# Substitutions in a minibinder against a plasmid maintenance system killer protein

The target was a bacterial plasmid maintenance system killer protein, or possibly one domain of it.

Target sequence: MEIEFADDDLDKLDHDPSFDAGFGPDIVRGFCKALWALRAAVDQRDLYRGGLRFEKLQGRRGHQHSVRLTKQWRLIIEIVTDNEGTRLRVIEITDYH

Starting minibinder sequence: REEEYRRLRKEILDEGAESGDFRLANILIVVIEEAKRKNVSYEEIEEIVKRIKKEFAEREKSQ

Predicted complex (target, then binder):
């Protein structure tokens, strides 16, 4: 599926091999694997069936989903649908406890 | 052509799964999407992909 970024640092993290945005190597590795899997997904249904733990958030964040990066870290995604189709917007990397 | 781009994209993703080099796969996808948007020919896109793969292989050996 197609990817866009809400944050320039995440965009750079995706394509600059020397940039880590201040995250440790396990988080960066998880991020790259997650982005690869998001791009490899054919459609939205693939996202839910994958090993990403693609889960809709609750309450006010119900328009967002989380993807597991590590035990303690998550990637936040929004699904954007418009006249041109469905895209995934990468929002942030966040600490999950 | 659109079909050729889709095949190249899938090939890059499959190679990433086999090698485990997800960052390279992601970078290659970003580059081919930008080149397609700028109407770069498919043949030139393939050459760009080969050059980037070579540069990454050289970078890994130097580390």
């Amino acid at each position: 599926m197609e990817i866009e970024f809400a944050d320039d640092d995440l965009d750079k993290l995706d394509h600059d091999p020397s940039f880590d945005a201040g995250f440790g190597p396990d988080i960066v590795r998880g991020f790259c694997k997650a982005l690869w899997a998001l791009r490899a997904a054919v459609d939205q249904r693939d996202l839910y069936r994958g090993g990403l733990r693609f889960e809709k958030l609750q309450g006010r964040r119900g328009h967002q989903h989380s993807v597991r990066l590590t035990k303690q870290w998550r990637l936040i995604i929004e699904i954007v649908t418009d006249n041109e189709g469905t895209r995934l917007r990468v929002i942030e990397i966040t600490d999950y406890h | 052509r659109e079909e050729e781009y889709r095949r190249l994209r899938k090939e890059i993703l499959d190679e990433g799964a086999e090698s485990g080099d997800f960052r390279l796969a992601n970078i290659l996808i970003v580059v081919i999407e930008e080149a397609k948007r700028k109407n770069v020919s498919y043949e030139e896109i393939e050459e760009i992909v080969k050059r980037i793969k070579k540069e990454f292989a050289e970078r890994e050996k130097s580390q």

All structures and binding outcomes described here were predicted by computation, and none was measured.

1. The binder substitutions Leu13→Met, Ile29→Glu and Val30→Gln were together expected to reduce affinity greatly relative to the starting design. Leu13, in the first helix, had rested against target Trp36, Arg39 and Ala40. In the second helix, Ile29 had lain against target Arg39, while Val30 only grazed the surface. The variant could not be placed reliably on the target, so its contacts were unknown. Although glutamate can pair with arginine, any such attraction was apparently insufficient in this combination.

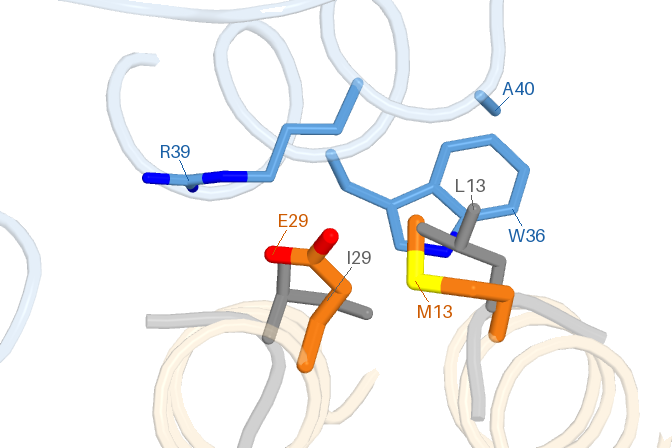
Leu13→Met and Ile29→Glu beside target Trp36, Arg39 and Ala40, with old side chains gray, new ones orange and target residues blue. Throughout, dashed lines are the polar contacts of just the one model drawn; a bond that most other predictions lack is treated as absent in the text.

2. A variant carrying Ala17→Gly, Arg23→Gln, Asn26→Pro and Phe56→Tyr was predicted to bind far worse than the starting design. Binder Asn26 had hydrogen-bonded to target Arg39 and to the backbone of target Cys32 and Trp36. Proline lacks asparagine's side-chain amide and tends to disrupt helices, making it a plausible cause. No dependable complex emerged, however, and the other substitutions may have contributed.

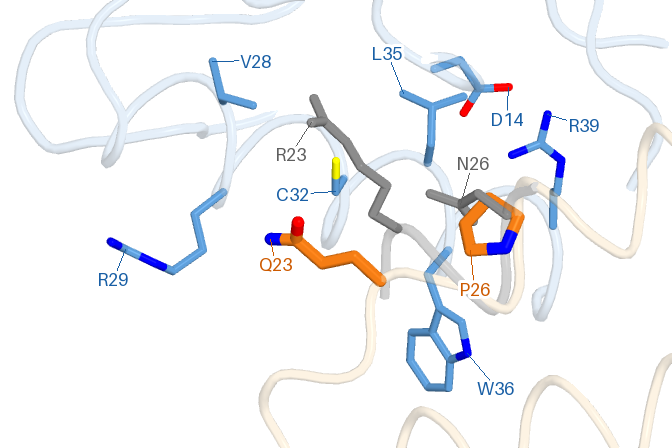
Arg23→Gln and Asn26→Pro, overlaid on the earlier pose near target Cys32, Leu35, Trp36 and Arg39.

3. On its own, Phe56→Ala was predicted to be roughly neutral. The phenylalanine ring, in the binder's third helix, had leaned on target Pro17, whereas alanine made no consistent contact. That packing therefore seemed to contribute little in this setting, and the starting design was retained.

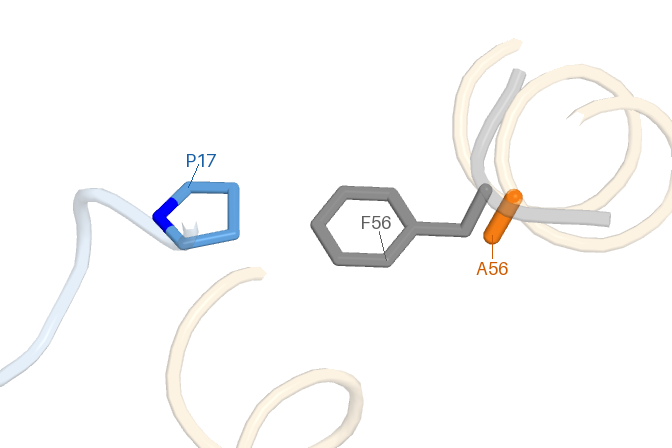
Phe56→Ala beside target Pro17.

4. Combining Arg9→Tyr, Leu13→Ile and Ala17→Gln in the first helix was predicted to be deleterious. Binder Arg9 had hydrogen-bonded to the backbone of target Arg39, and binder Leu13 and Ala17 had both touched target Trp36. The new binding arrangement was uncertain. Tyrosine may have been unable to reproduce arginine's flexible reach, and isoleucine, which branches closer to the backbone than leucine, may have fitted differently.

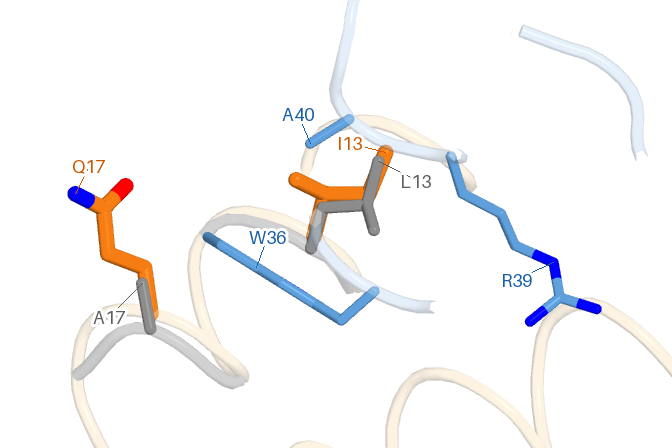
Leu13→Ile and Ala17→Gln with target Trp36, Arg39 and Ala40.

5. With Leu13→Ala, Ala25→Trp and Asn26→Trp, the binder was predicted to bind much worse. The substitutions shortened the leucine that had met target Trp36, Arg39 and Ala40, enlarged an alanine that had only brushed target Trp36, and replaced the hydrogen-bonding asparagine with a bulky ring. Both lost packing and crowding were plausible, but there was no reliable model to distinguish them.

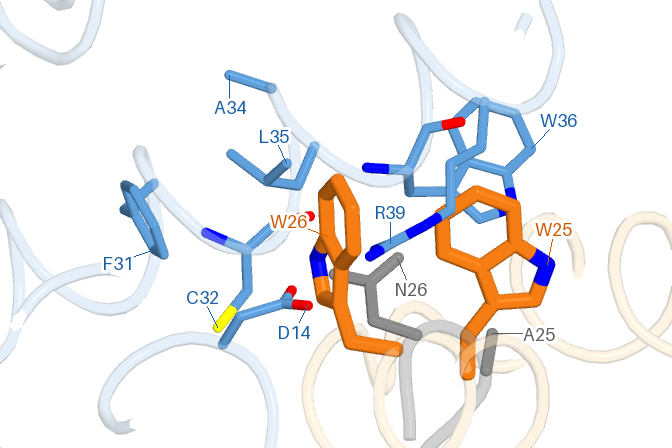
Asn26→Trp and Ala25→Trp, overlaid on the earlier pose near target Cys32, Leu35, Trp36 and Arg39.

6. The set Arg9→Ile, Phe22→Tyr, Arg23→Glu and Ile29→Ser was expected to reduce affinity sharply. Binder Arg9 had hydrogen-bonded to the target backbone at Arg39, and binder Arg23 had done so at target Leu13 and Pro17. Neither isoleucine nor charged glutamate has a side-chain donor for such bonds, and serine offers less packing surface than isoleucine. These remained possible explanations, since the variant found no well-defined position on the target.

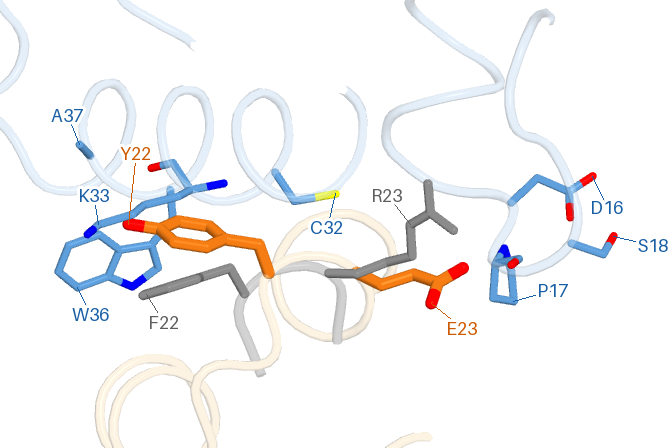
Arg23→Glu and Phe22→Tyr, overlaid on the earlier pose near target Asp16, Pro17, Cys32, Lys33 and Trp36.

7. Tested alone, Phe22→Tyr was expected to leave affinity essentially unchanged. Tyrosine packed against target Cys32, Lys33 and Trp36, just as phenylalanine had. This patch appeared to accept either aromatic ring, which suggested that the loss in variant 6 involved the other substitutions. The starting sequence remained the best design so far.

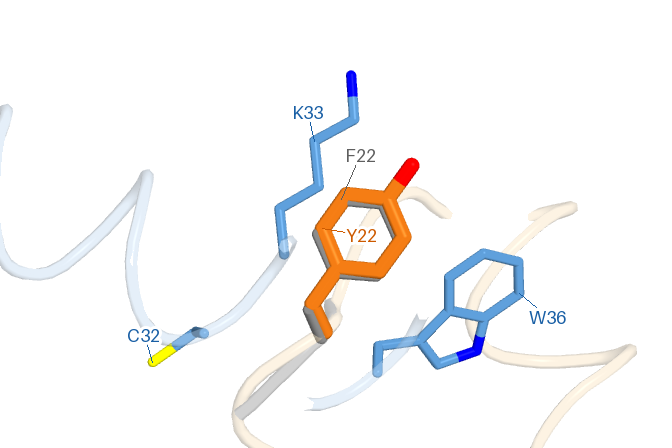
Phe22→Tyr with target Cys32, Lys33 and Trp36.

8. Together, Arg9→Tyr, Ala17→Tyr, Ala25→Leu and Ile29→Arg were predicted to be strongly deleterious. Both alanines had faced target Trp36, where larger groups might have competed for room. Binder Ile29 had packed against target Arg39, so arginine in its place risked charge repulsion, and the hydrogen bond from binder Arg9 was also at stake. The complex was too uncertain to confirm any of these effects.

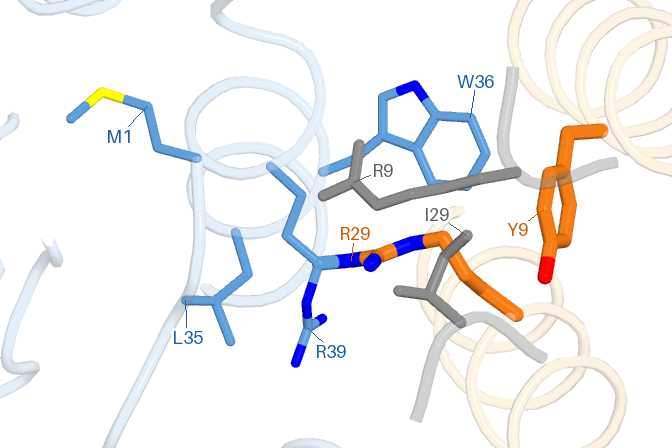
Ile29→Arg and Arg9→Tyr with target Met1, Leu35, Trp36 and Arg39.

9. The variant with Gly16→Phe, Ala17→Ile, Arg23→Lys and Arg59→His was predicted to bind worse. Binder Ile17 still met target Trp36, and Lys23 hydrogen-bonded to the backbone of target Leu13, Asp16 and Phe19, but the new phenylalanine and histidine made no lasting contact. Elsewhere, binder Asn26 lost its packing against target Leu35, and binder Arg9 came close to the similarly charged target Arg39. These indirect changes may have outweighed the bonds made by lysine.

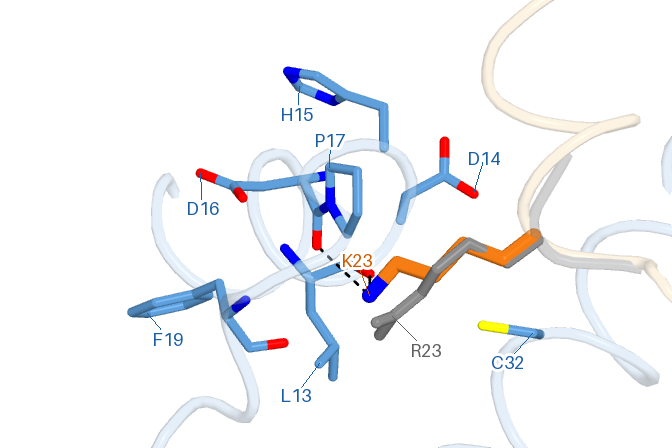
Arg23→Lys with target Leu13, Asp16, Pro17, Phe19 and Cys32.

10. The single substitution Arg59→Trp was expected to enhance affinity. Arginine at this third-helix position had made no persistent contact, whereas tryptophan lay against target Pro17 and Ser18. Aromatic faces pack well against proline rings, and the broad indole probably extended the interface over this target loop. The variant became the best design so far, and Trp59 was carried forward.

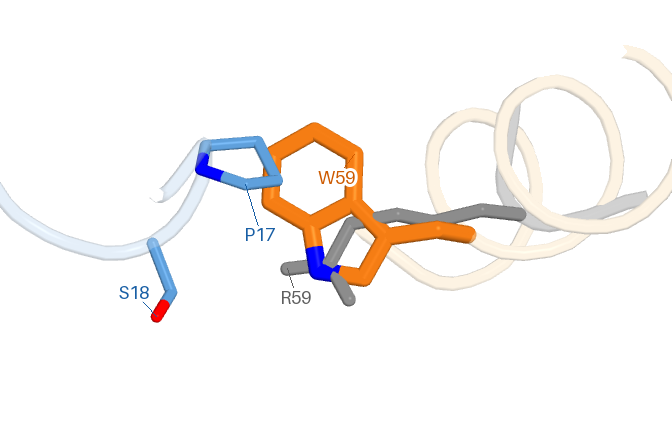
Arg59→Trp beside target Pro17 and Ser18.

11. Adding Arg23→Glu, Ala25→Met and Phe56→Ile to that design was predicted to be highly deleterious. Binder Arg23 had hydrogen-bonded to the backbone of target Asp16 and Pro17. Glutamate would forfeit those bonds and bring a negative charge near the aspartate. No trustworthy binding geometry was obtained, so effects of the methionine near target Trp36 or the isoleucine near target Pro17 could not be excluded.

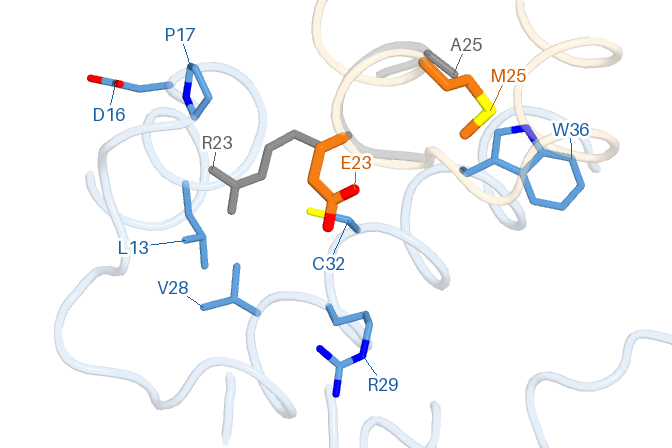
Arg23→Glu and Ala25→Met, overlaid on the earlier pose near target Asp16, Pro17, Cys32 and Trp36.

12. The combination of Ala17→Gly, Lys53→Arg and Phe56→Tyr was predicted to be beneficial. Binder Tyr56 preserved the aromatic contact with target Pro17, while position 53 engaged the target neither before nor after. Packing on target Trp36 actually diminished, because binder Gly17 only skimmed it and binder Leu13 no longer rested against it. The contacts thus did not explain the gain. All three substitutions were kept in the new best design so far.

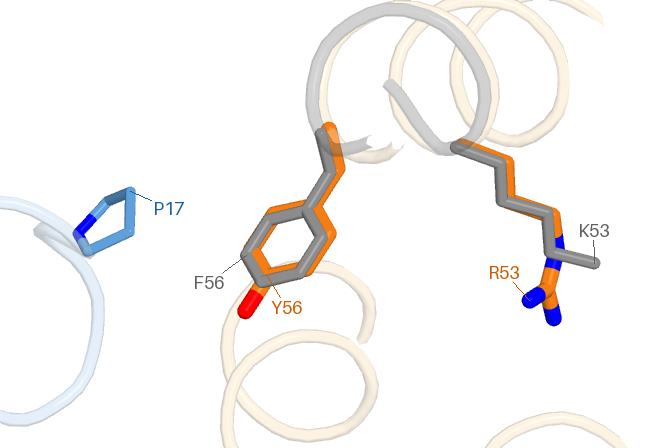
Phe56→Tyr and Lys53→Arg with target Pro17.

13. By itself, Arg23→Gln was expected to reduce affinity severely. The arginine had packed against target Pro17 and Cys32 while hydrogen-bonding to the backbone of target Asp16 and Pro17. With the shorter, uncharged glutamine, the binder could no longer be positioned with confidence. This version of the binder apparently depended on arginine's reach or charge at the target loop.

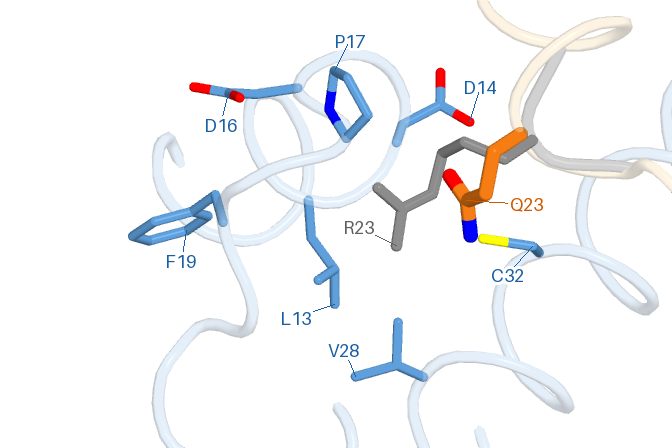
Arg23→Gln, overlaid on the earlier pose near target Asp16, Pro17 and Cys32.

14. A variant bearing Gly16→Asp, Asn26→Tyr and Ile27→Ser was predicted to bind far worse than the best design so far. Binder Gly16 had scarcely reached target Trp36, but Ile27 had covered target His15 and Pro17, and Asn26 had hydrogen-bonded to target Cys32, Trp36 and Arg39. Serine probably offered too little nonpolar surface, and tyrosine may have been too large for the asparagine site, although no credible complex was available to check this.

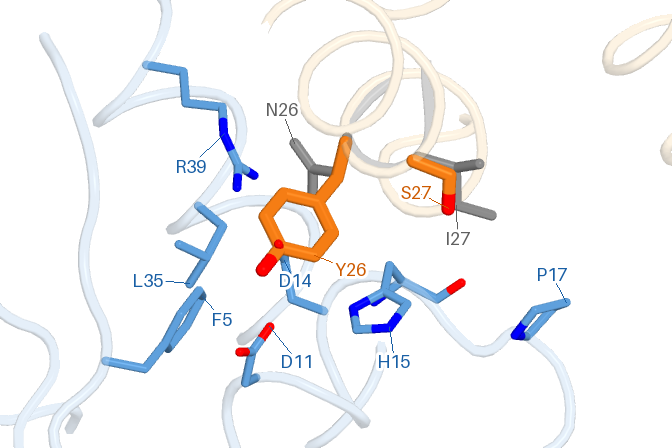
Asn26→Tyr and Ile27→Ser, overlaid on the earlier pose near target His15, Pro17, Leu35 and Arg39.

15. When Arg23→Gln was combined with Ile48→Glu, Ile52→Ala and Glu58→Lys, the variant was predicted to bind better. Binder Gln23 kept the packing against target Pro17 and Cys32 without arginine's backbone hydrogen bonds, and binder Val30 gained a contact with target His15. Positions 48, 52 and 58 had no consistent target contact in either design. Yet they were the only differences from variant 13, so one or more of them evidently changed how glutamine was tolerated, perhaps by altering how the binder's helices sat together. All four substitutions were carried forward.

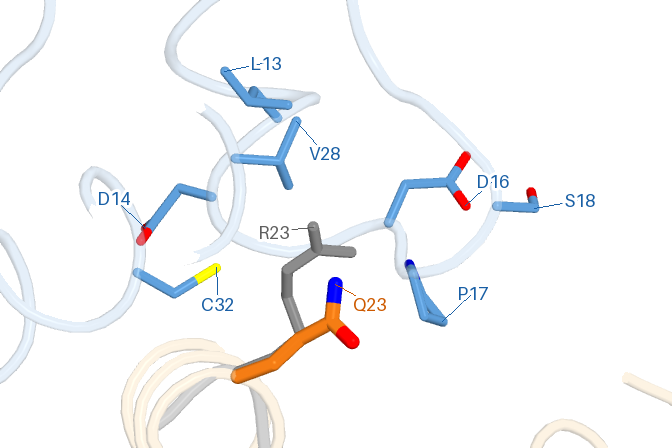
Arg23→Gln with target Asp16, Pro17, Ser18 and Cys32.

16. Against this new best design so far, Ser19→Thr, Gln23→Arg and Trp59→Arg were expected to reduce affinity greatly. Binder Arg23 recovered its hydrogen bonds to the backbone of target Asp16 and Pro17, Arg59 touched target Pro17, and position 19 stayed out of the interface. Restoring hydrogen bonds was therefore not enough. Loss of the tryptophan ring was a reasonable explanation in light of variant 10, though it was not isolated here.

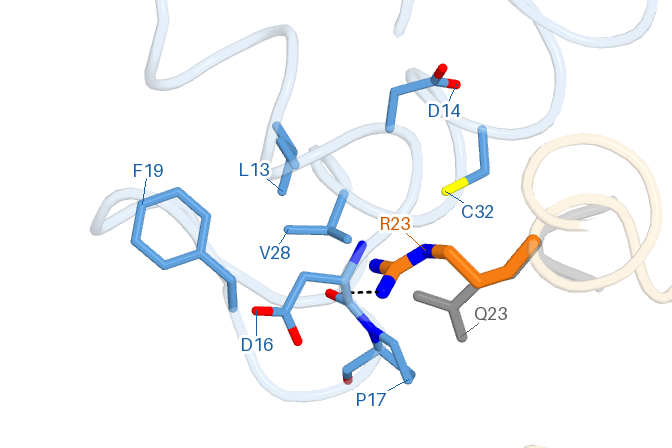
Gln23→Arg with target Asp16, Pro17, Phe19 and Cys32.

17. The substitutions Arg9→Asn, Leu13→Glu, Gln23→Val and Asn26→Tyr were jointly predicted to be very deleterious. Binder Arg9 had reached the backbone of target Met1 and Arg39, binder Leu13 had packed against target Arg39, and Gln23 had lain against target Pro17 and Cys32. Disturbing these along with the hydrogen bonds of binder Asn26 probably removed too much of the interface at once, and the variant had no convincing bound arrangement.

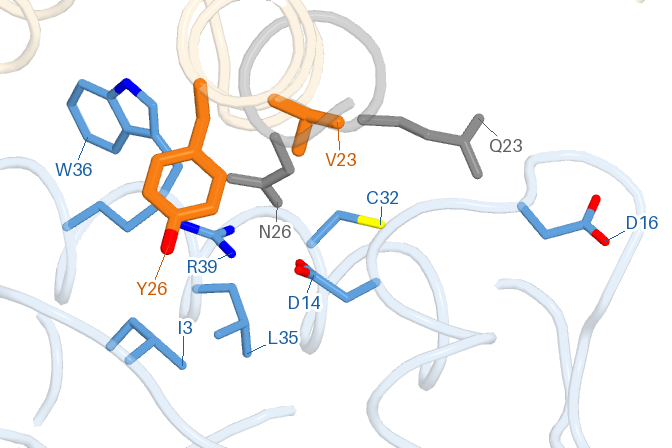
Asn26→Tyr and Gln23→Val, overlaid on the earlier pose near target Cys32, Leu35, Trp36 and Arg39.

18. With Asn26→Arg as its only substitution, the binder was predicted to bind much worse. Asparagine had hydrogen-bonded to target Arg39 and the backbone of target Cys32 and Trp36, while packing against target Leu35 and Trp36. Arginine instead bonded to the backbone of target Leu13 and Asp14 and lay against target Asp14 and Cys32. Binder Ile27 also lost its contact with target His15, as did binder Tyr56 with target Pro17. The longer side chain seemed unable to fit the original site and unsettled other contacts in finding new partners.

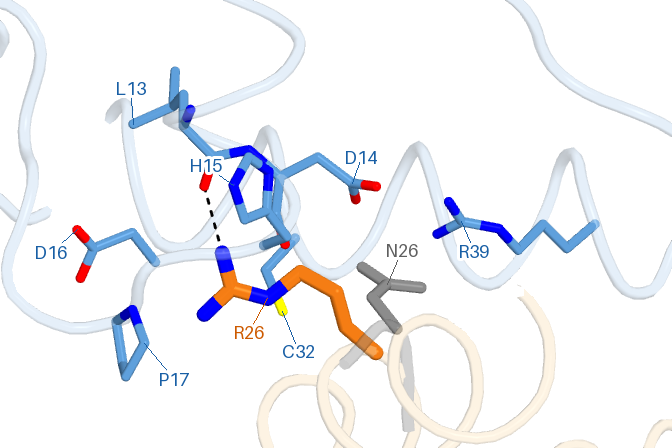
Asn26→Arg with target Leu13, Asp14, His15, Cys32 and Arg39.

19. Introducing Gly16→Ser, Asn26→His, Ile29→Val and Trp59→Tyr was expected to reduce affinity by a wide margin. Histidine can form hydrogen bonds, but its ring may not have matched asparagine's geometry against target Cys32, Trp36 and Arg39. Valine and tyrosine also offered smaller surfaces to target Arg39 and Pro17, respectively. The new contacts could not be established, and none of these substitutions was kept.

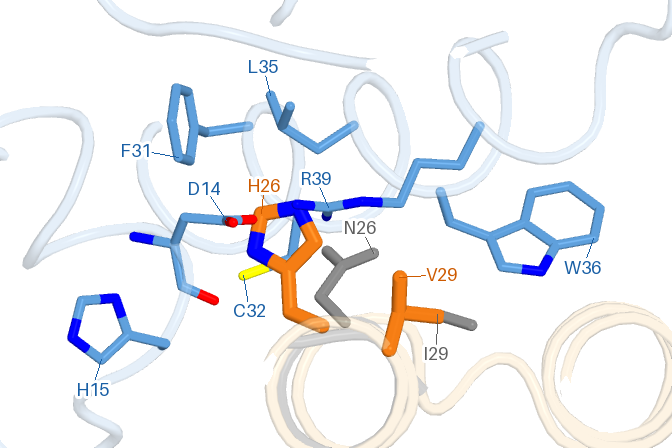
Asn26→His and Ile29→Val, overlaid on the earlier pose near target Cys32, Leu35, Trp36 and Arg39.

The best design overall was variant 15, which had a confidently modelled interface and was predicted to bind far better than the starting design. It carried Ala17→Gly, Arg23→Gln, Ile48→Glu, Ile52→Ala, Lys53→Arg, Phe56→Tyr, Glu58→Lys and Arg59→Trp.

Final sequence: REEEYRRLRKEILDEGGESGDFQLANILIVVIEEAKRKNVSYEEIEEEVKRARKEYAKWEKSQ

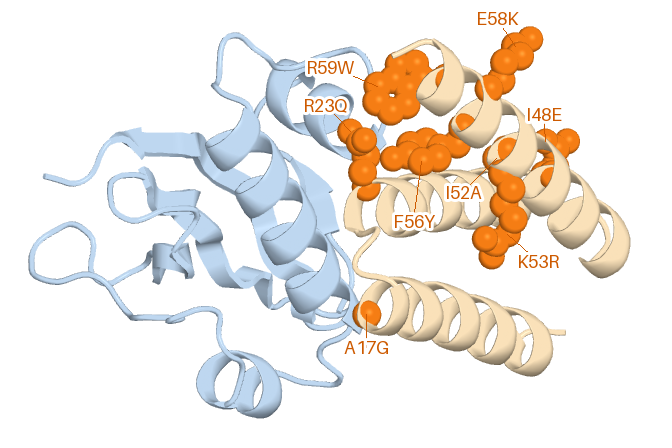
The whole final complex, with the target pale blue, the binder pale orange and side chains that differ from the start shown as orange spheres.

The predictions favored a binder that engaged both the target's helical surface from Cys32 to Arg39 and its neighboring His15 and Pro17. Against the helical surface, they favored a compact, hydrogen-bonding asparagine at binder position 26. Every variant that replaced it was predicted to bind far worse, although only arginine was tested alone. Around it, the preferred binder had phenylalanine or tyrosine at 22, arginine at 9 to reach the target backbone, and aliphatic side chains at 13, 27, 29 and 30. Support for the arginine and the aliphatic residues came only from contacts and combined substitutions.

At target Pro17, the predictions favored tryptophan at binder position 59, the only gain traced to a single substitution. The ring at binder position 56 appeared dispensable in the starting design. Binder position 23 depended on context, with glutamine favored only alongside the substitutions at 48, 52 and 58. Combinations that put glutamate at binder position 23, charged residues at 29 or larger side chains at 17 and 25 were disfavored, as were those that put proline or a bulky group at 26.